# Fitting a nanobody to carbon monoxide dehydrogenase

A single alanine sits in a loop of the target, carbon monoxide dehydrogenase from Chloroflexota, with three side chains of the starting nanobody gathered around it. Beside it lie the strands that the nanobody's third binding loop, CDR3, reaches across. All structures and binding changes described here are computed predictions, not experimental observations.

Target sequence: MKLNGAVNVSAPREEVWQLFMDPTQLCRVVPGCEQAQRVDDTHYEALLAVKIQFMTIRARAHGTLLEAREPDHLVAEMVGEPLAMAGAFRAHLVVDLIPISMTGGTEVRYTIELSMLGRLASLGEAIIRATANRLASQFAANVAQLFSAQAQEPGQR

Starting nanobody: DVQLVESGGGLVQAGGSLRLSCAASGFTLSSYAVYWGRQAPGKGREWVSDIPKGGDETYYASSVKGRFTISRDNAKNTLYLQMNNLKPEDTALYYCVKLEVTPTGFSEVWGQGTQVTVSS

The predicted pose of the binder on its target:
């Protein structure tokens, strides 16, 4: 299953890049992320709680940073396992950070290739696609809010 | 070596019952995610039921819920599927599947399967 999209944020690529490279900050904007930590320079672990329809699926995930061309391109892969069901998922993520010269902001373009096994696969493509789109939209909103809040200067008050 | 051997299939009339067994060797069954799947003739594979490695809760596909019961006997290293009130649409090759997830990927080990045929 492939998903793609884009979101514009009001921060330069270098600031957006720092968000993607810091698992603690990234976890604050990823919907359902409860915990994330760096294992080493290219490996990350996370605990996720994702709502799908009427249930919450908790999963342990391992992330690998496959490619990082600071400040504009990264490739990552995540493999996860639900804690309370027989299943697995893999997500292959490509992110491009493109400057918006008119505003000094950044367009965040992403492509996600998602595969699943076990009970997760039995939920069906329509439900999984709807959930993934909802999570991507919420992530985009959270990132935009984060950088919008940073742009508001306290000195005006 | 890792093996999964299913047994207990057969021919049964609609409304009847069968109990499938999946004997695991080469690994401890309770340490991995293991599930029952099935494949009807000319159809894709379908997840049927699982019991998670870290708990005792059981889960079922909507088509079998209330009729099938999964259980695990750790002492015998065996997974079971009790199938009651069988219907012709339950006719399929039934598989026990071991799922392994690592930081870099996932894999499945399948048994050869046991045939269940439900006559009307």
């Amino acid at each position: 299953m492939k998903l793609n999209g884009a979101v514009n944020v009001s921060a330069p690529r270098e600031e957006v890049w720092q968000l993607f490279m810091d698992p603690t900050q990234l976890c604050r904007v990823v919907p359902g992320c409860e915990q994330a930590q760096r294992v080493d320079d290219t490996h990350y672990e996370a605990l996720l709680a994702v709502k799908i329809q009427f249930m919450t699926i908790r999963a342990r995930a391992h992330g690998t940073l496959l490619e990082a061309r600071e400040p504009d391109h990264l490739v990552a892969e995540m493999v996860g396992e639900p804690l309370a069901m027989a299943g697995a998922f893999r997500a292959h993520l490509v992110v491009d950070l493109i400057p918006i010269s008119m505003t000094g902001g950044t367009e965040v373009r992403y492509t996600i290739e998602l595969s699943m096994l076990g009970r997760l696969a039995s939920l069906g493509e329509a439900i999984i696609r709807a959930t993934a789109n909802r999570l991507a939209s919420q992530f985009a909103a959270n990132v935009a809010q984060l950088f919008s809040a940073q742009a508001q200067e306290p000195g005006q008050r | 070596d890792v093996q999964l051997v299913e047994s207990g299939g057969g021919l049964v009339q609609a409304g009847g019952s069968l109990r499938l067994s999946c004997a695991a060797s080469g690994f401890t069954l309770s340490s991995y995610a293991v599930y029952w799947g099935r494949q009807a003739p000319g159809k894709g594979r379908e997840w049927v039921s699982d019991i998670p490695k870290g708990g005792d809760e059981t889960y079922y596909a909507s088509s079998v819920k209330g009729r099938f019961t999964i259980s695990r006997d750790n002492a015998k290293n065996t997974l079971y599927l009790q199938m009651n009130n069988l219907k012709p649409e339950d006719t399929a090759l039934y598989y026990c599947v071991k799922l392994e997830v690592t930081p870099t990927g996932f894999s499945e080990v399948w048994g050869q399967g046991t045939q269940v045929t439900v006559s009307s």

Numbering runs sequentially along each chain and follows no antibody scheme. Each trial changes one binder residue in the best design so far, and only improvements carry forward.

## CDR2 and CDR3 around target Ala84, His62 and Glu81

Problem: What follows from changing Pro52 to Gln in CDR2?

Solution: The change is predicted to be harmless but brings no gain. Proline rests against target Ala84, whereas glutamine only grazes it, suggesting that this contact contributes little.

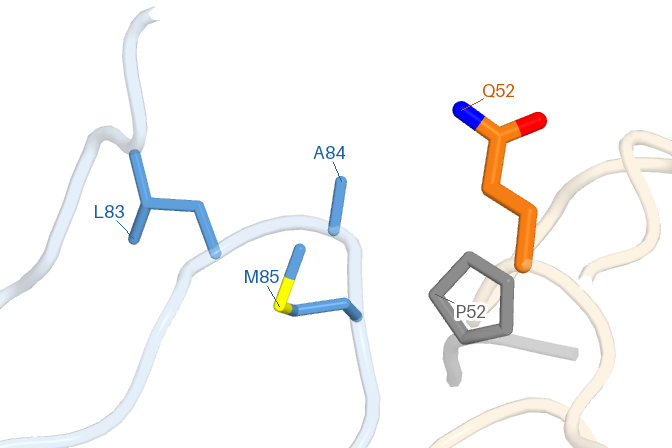
Pro52 to Gln, with the old side chain gray, the new one orange, and target Leu83, Ala84 and Met85 blue. The close-ups each come from a single predicted structure, whose polar contacts are dashed; the text counts only contacts that most of the models share.

Problem: How does Pro103 to Leu fare in CDR3?

Solution: Predicted affinity is lower. Proline lies against target His62, and its ring may also steady the loop. The leucine variant cannot be placed reliably, so the cause is uncertain.

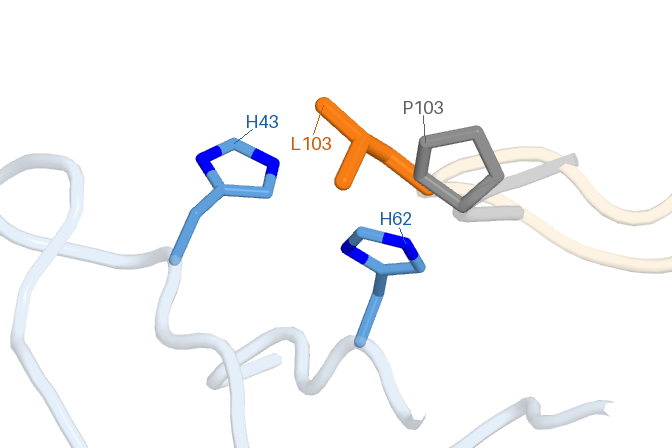
Pro103 to Leu, with target His43 and His62.

Problem: What about Thr102 to Ser, one position earlier?

Solution: Predicted affinity is about the same. Both side chains merely brush target Val79, so threonine's extra methyl group seems dispensable.

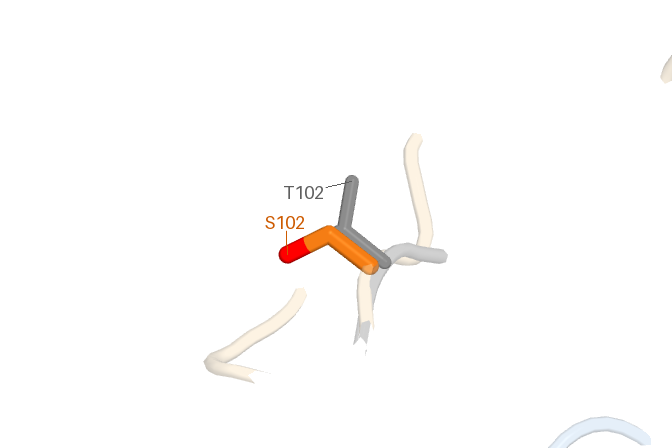
Thr102 to Ser, with no target residue near enough to draw.

Problem: What does Val101 to Asn do in CDR3?

Solution: It is predicted to be very harmful. Valine presses against target Glu81, while asparagine yields no dependable structure. Its polar amide may be a poor substitute for a nonpolar surface.

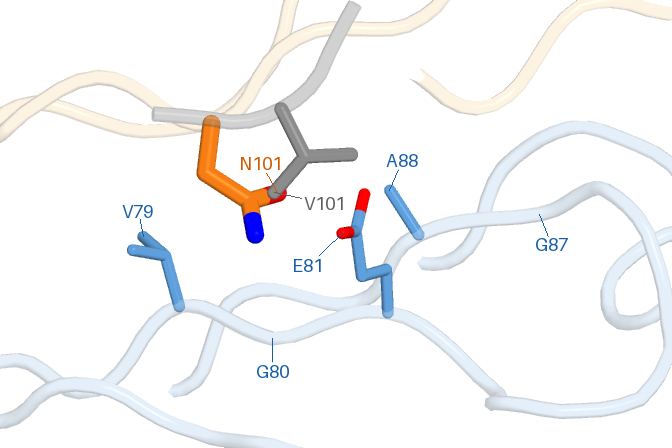
Val101 to Asn, near target Val79, Glu81 and Ala88.

## Around target Leu117 and Ala86

Problem: How does the design respond to Phe106 to Met in CDR3?

Solution: Predicted affinity is higher, and Met106 carries forward. Methionine keeps phenylalanine's contacts with target Ala88, Phe89, Arg90 and Leu117 and adds Ser115 and Met116. A flexible chain probably follows these two strands more closely than a rigid ring can.

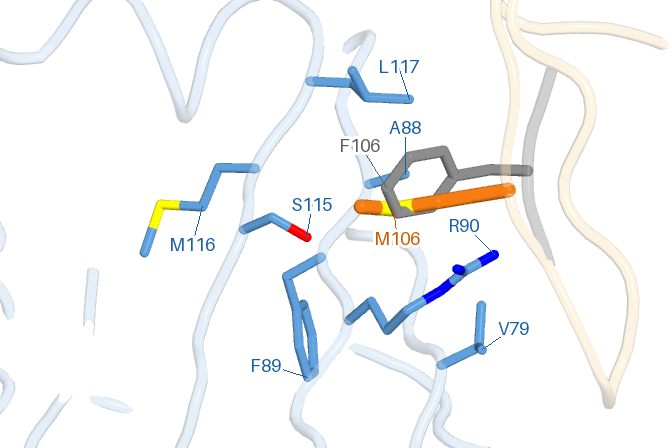
Phe106 to Met, with target Ala88 through Arg90 and Ser115 through Leu117.

Problem: What is the effect of Asp50 to Ser in CDR2?

Solution: Predicted affinity is much lower. Aspartate sits against target Ala86, which the shorter serine may fail to reach, although the variant's geometry is uncertain.

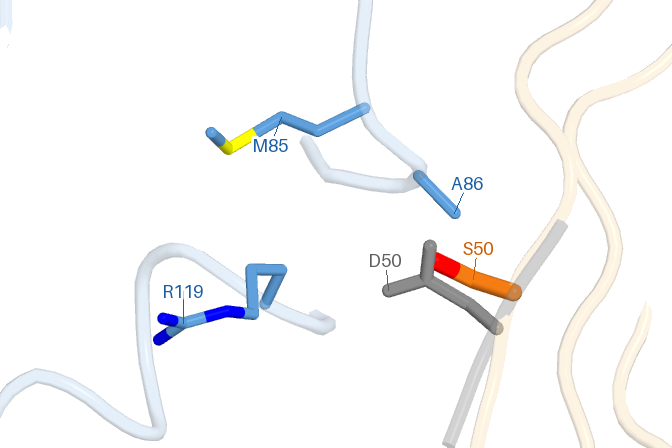
Asp50 to Ser, beside target Met85, Ala86 and Arg119.

Problem: Glu108 to Asp shortens a CDR3 side chain and keeps its charge. What happens?

Solution: The change is predicted to be harmful. Either acid contacts target Leu117, but elsewhere binder Tyr59 loses its contact with target Arg119. The shorter chain may shift how the whole nanobody sits.

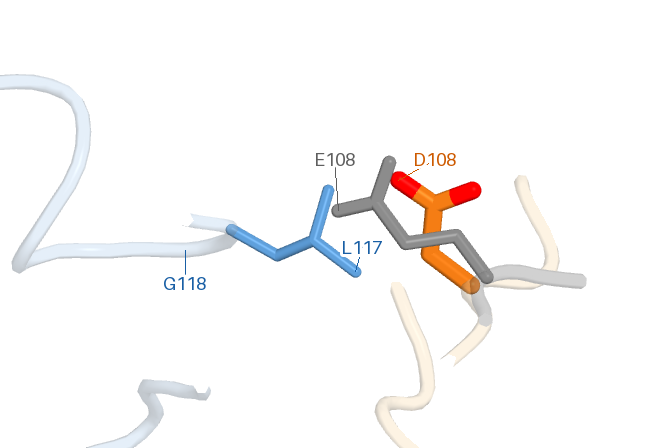
Glu108 to Asp, with target Leu117 and Gly118.

Problem: What comes of Ala33 to Tyr in CDR1?

Solution: The variant has lower predicted affinity. Alanine touches only target Ala86, while tyrosine also reaches Glu81 and Met85 and hydrogen bonds to the target backbone at Pro82, Leu83 and Met85. However, binder Leu99 loses its own contact with Ala86, so the ring may disturb more than it contributes.

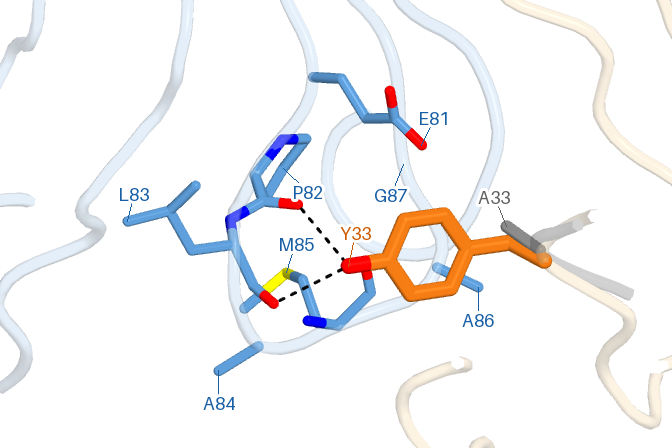
Ala33 to Tyr, along target Glu81 through Gly87.

## CDR3 opposite target Glu81

Problem: How does an acid do in CDR3, with Val101 to Asp?

Solution: Predicted affinity is far lower, and no trustworthy arrangement emerges. A negative charge where valine meets target Glu81 could be repelled, although charge cannot explain the asparagine result.

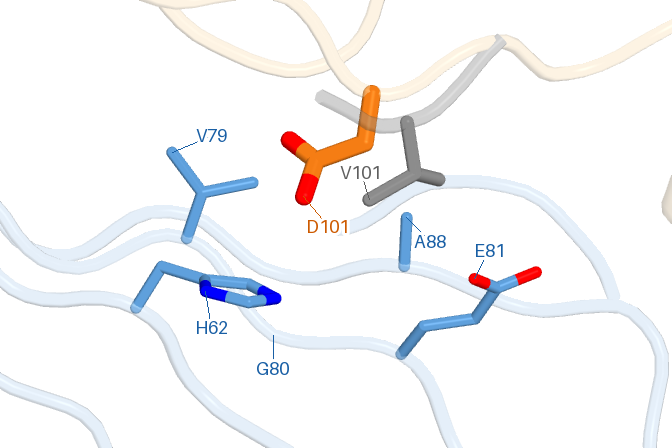
Val101 to Asp, laid onto the earlier design's pose, with target His62, Val79 and Glu81.

Problem: And a ring, with Val101 to His?

Solution: This is predicted to be very harmful. Histidine's placement is unresolved, but it may be too broad or too polar for valine's spot against target Glu81.

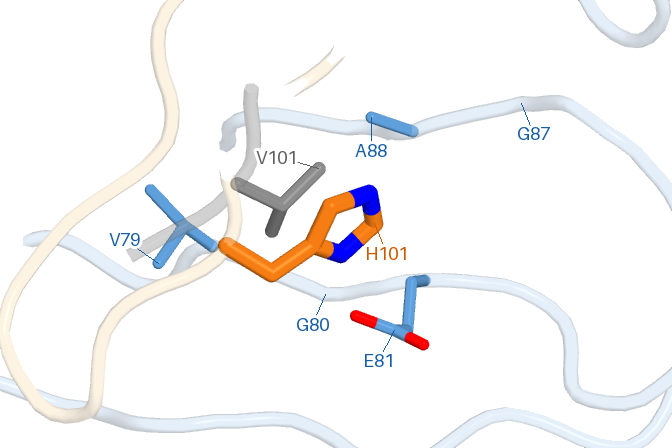
Val101 to His, near target Val79, Glu81 and Ala88.

Problem: What does Val101 to Ile bring?

Solution: It is predicted to be harmless, with no advantage, so valine stays. Isoleucine keeps the contact with target Glu81 and adds Ala88. The branched, nonpolar character it shares with valine seems to be what counts.

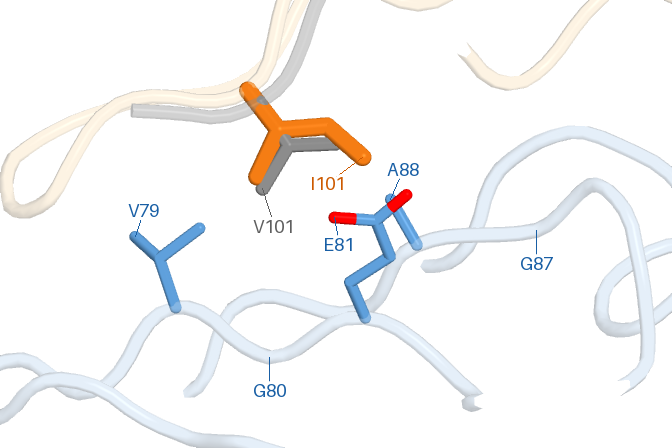
Val101 to Ile, with target Glu81, Gly87 and Ala88.

Problem: What about a positive charge, with Val101 to Lys?

Solution: Much lower affinity is predicted. Lysine could in principle pair with target Glu81, but no reliable structure supports that. The position apparently needs a compact nonpolar group despite its charged neighbour.

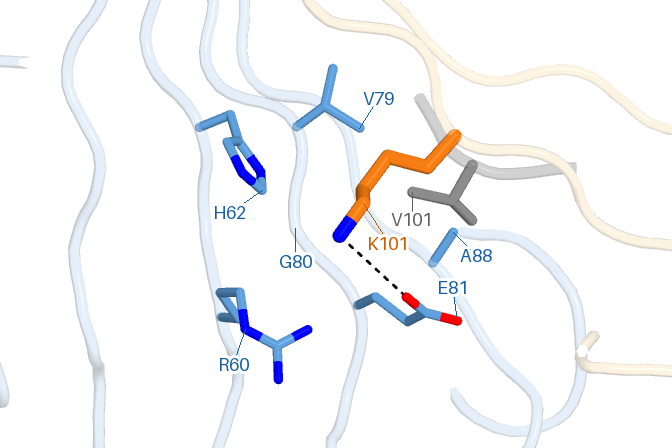
Val101 to Lys, with target Arg60, His62 and Glu81.

## CDR3 beside target Leu117

Problem: How does Met106 to Glu turn out?

Solution: The change is predicted to be very harmful. Glutamate forms a salt bridge with target Arg90 and still meets Ala88 and Leu117, but gives up Phe89, Ser115 and Met116. One ion pair probably cannot repay the lost packing and the cost of stripping water from a charge.

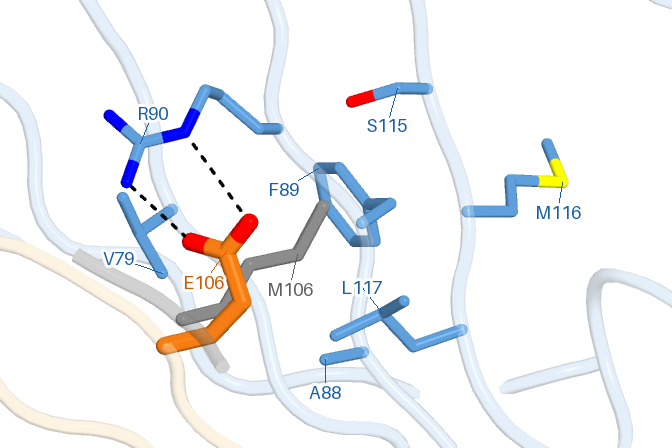
Met106 to Glu, with target Ala88, Arg90 and Leu117.

Problem: What happens with Leu99 to Gln, early in CDR3?

Solution: Predicted affinity is far lower. Leucine nestles against target Ala86, Gly87 and Leu117, a nonpolar patch that likely suits an amide poorly. Glutamine's own contacts cannot be assigned with confidence.

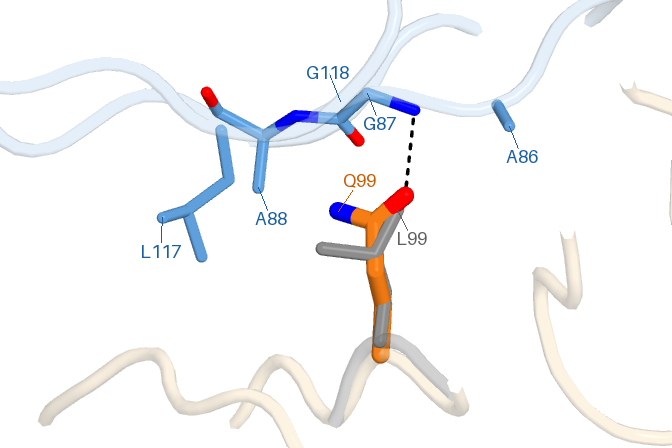
Leu99 to Gln, beside target Ala86, Gly87 and Leu117.

## The target's Ala84 to Ala86 loop and Val79

Problem: Back in CDR2, what does Asp50 to Leu do?

Solution: It is predicted to be very harmful, and the variant has no clear binding geometry. Leucine might seem a natural partner for target Ala86, so aspartate apparently supplies something beyond that contact.

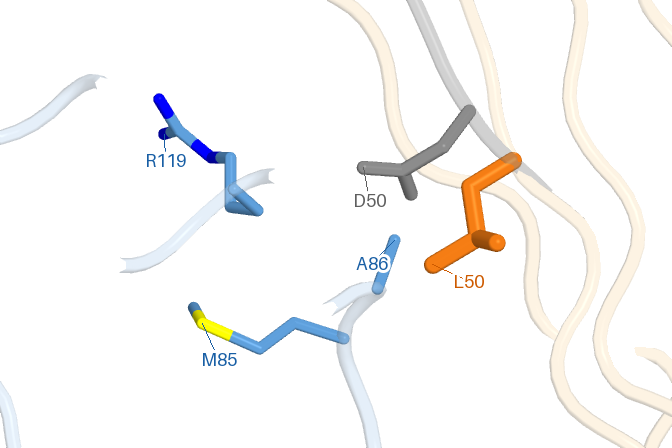
Asp50 to Leu, near target Met85, Ala86 and Arg119.

Problem: What results from Gly105 to Ser in CDR3?

Solution: The change is predicted to be helpful, and Ser105 joins the best design so far. Both residues only skim target Val79, so the contacts do not explain the gain. Serine may restrict a flexible stretch of backbone.

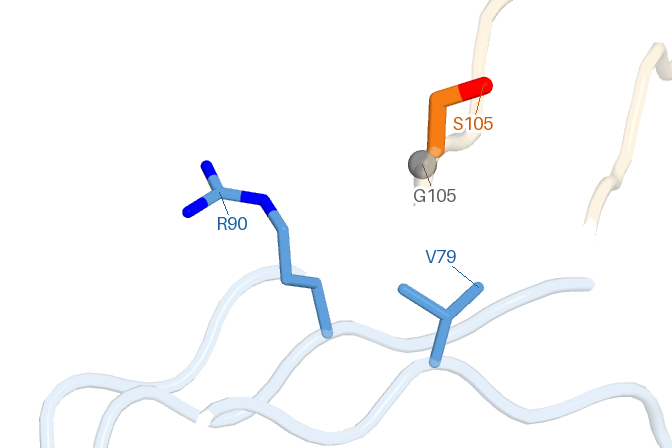
Gly105 to Ser, with target Val79 and Arg90.

Problem: What if a CDR2 charge is reversed, with Asp50 to Arg?

Solution: Predicted affinity is much lower. Arginine cannot be positioned with confidence where aspartate meets target Ala86. Taken with serine and leucine, this suggests a need for aspartate's size, its charge or both.

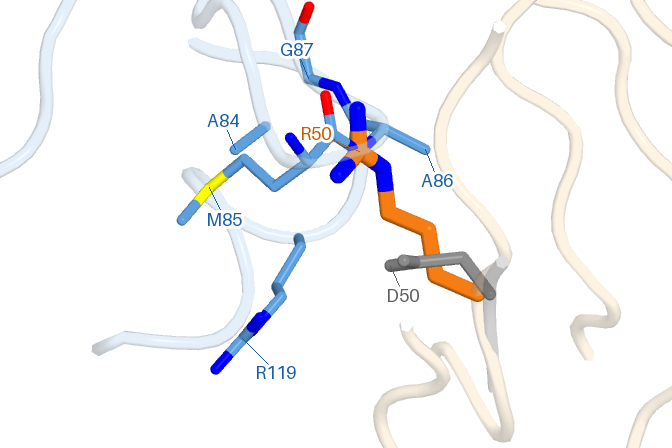
Asp50 to Arg, laid onto the earlier design's pose, with target Met85, Ala86 and Arg119.

Problem: How does Pro52 to Met compare in the same loop?

Solution: Predicted affinity is essentially unchanged, and proline stays. Methionine leans on target Ala84 as proline does. As with glutamine, the position appears tolerant.

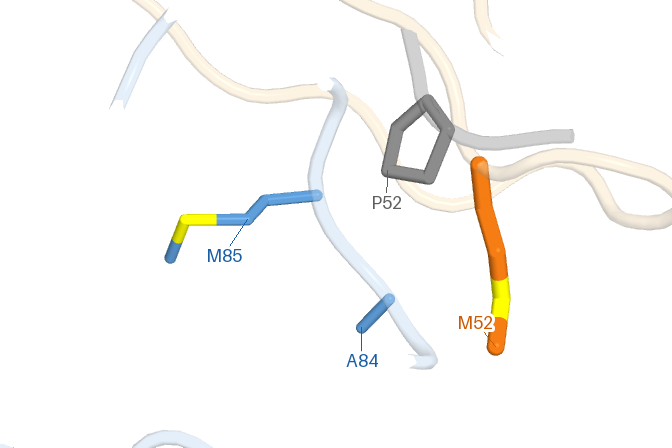
Pro52 to Met, with target Ala84 and Met85.

## The whole interface

The best design overall combines Phe106 to Met with Gly105 to Ser. Its predicted affinity is much higher than that of the start, and its interface is modelled with moderate confidence.

Final nanobody: DVQLVESGGGLVQAGGSLRLSCAASGFTLSSYAVYWGRQAPGKGREWVSDIPKGGDETYYASSVKGRFTISRDNAKNTLYLQMNNLKPEDTALYYCVKLEVTPTSMSEVWGQGTQVTVSS

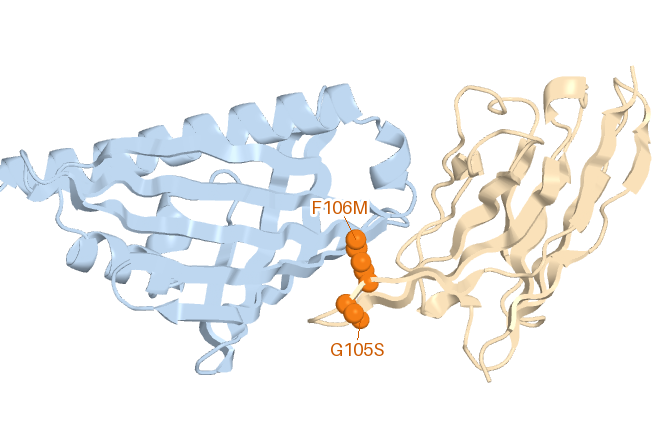
The final complex, with the target pale blue, the binder pale orange, and the changed side chains Met106 and Ser105 as orange spheres.

For this target, the predictions favor close nonpolar packing from CDR3: leucine at 99, valine or isoleucine at 101, and methionine at 106 across the target's strands. They also prefer proline to leucine at 103, serine to glycine at 105, and glutamate to aspartate at 108. Around target Ala86, they favor keeping the binder's small Ala33 and its Asp50, while binder positions 52 and 102 accept the alternatives tried.

Binder Tyr35, Trp47 and Tyr59 complete the modelled interface, along with a salt bridge from binder Lys53 to target Glu81, but no trial tests them. The predictions argue against polar or charged replacements at 99, 101 and 106, and against accepting a new hydrogen bond or salt bridge at the expense of existing packing.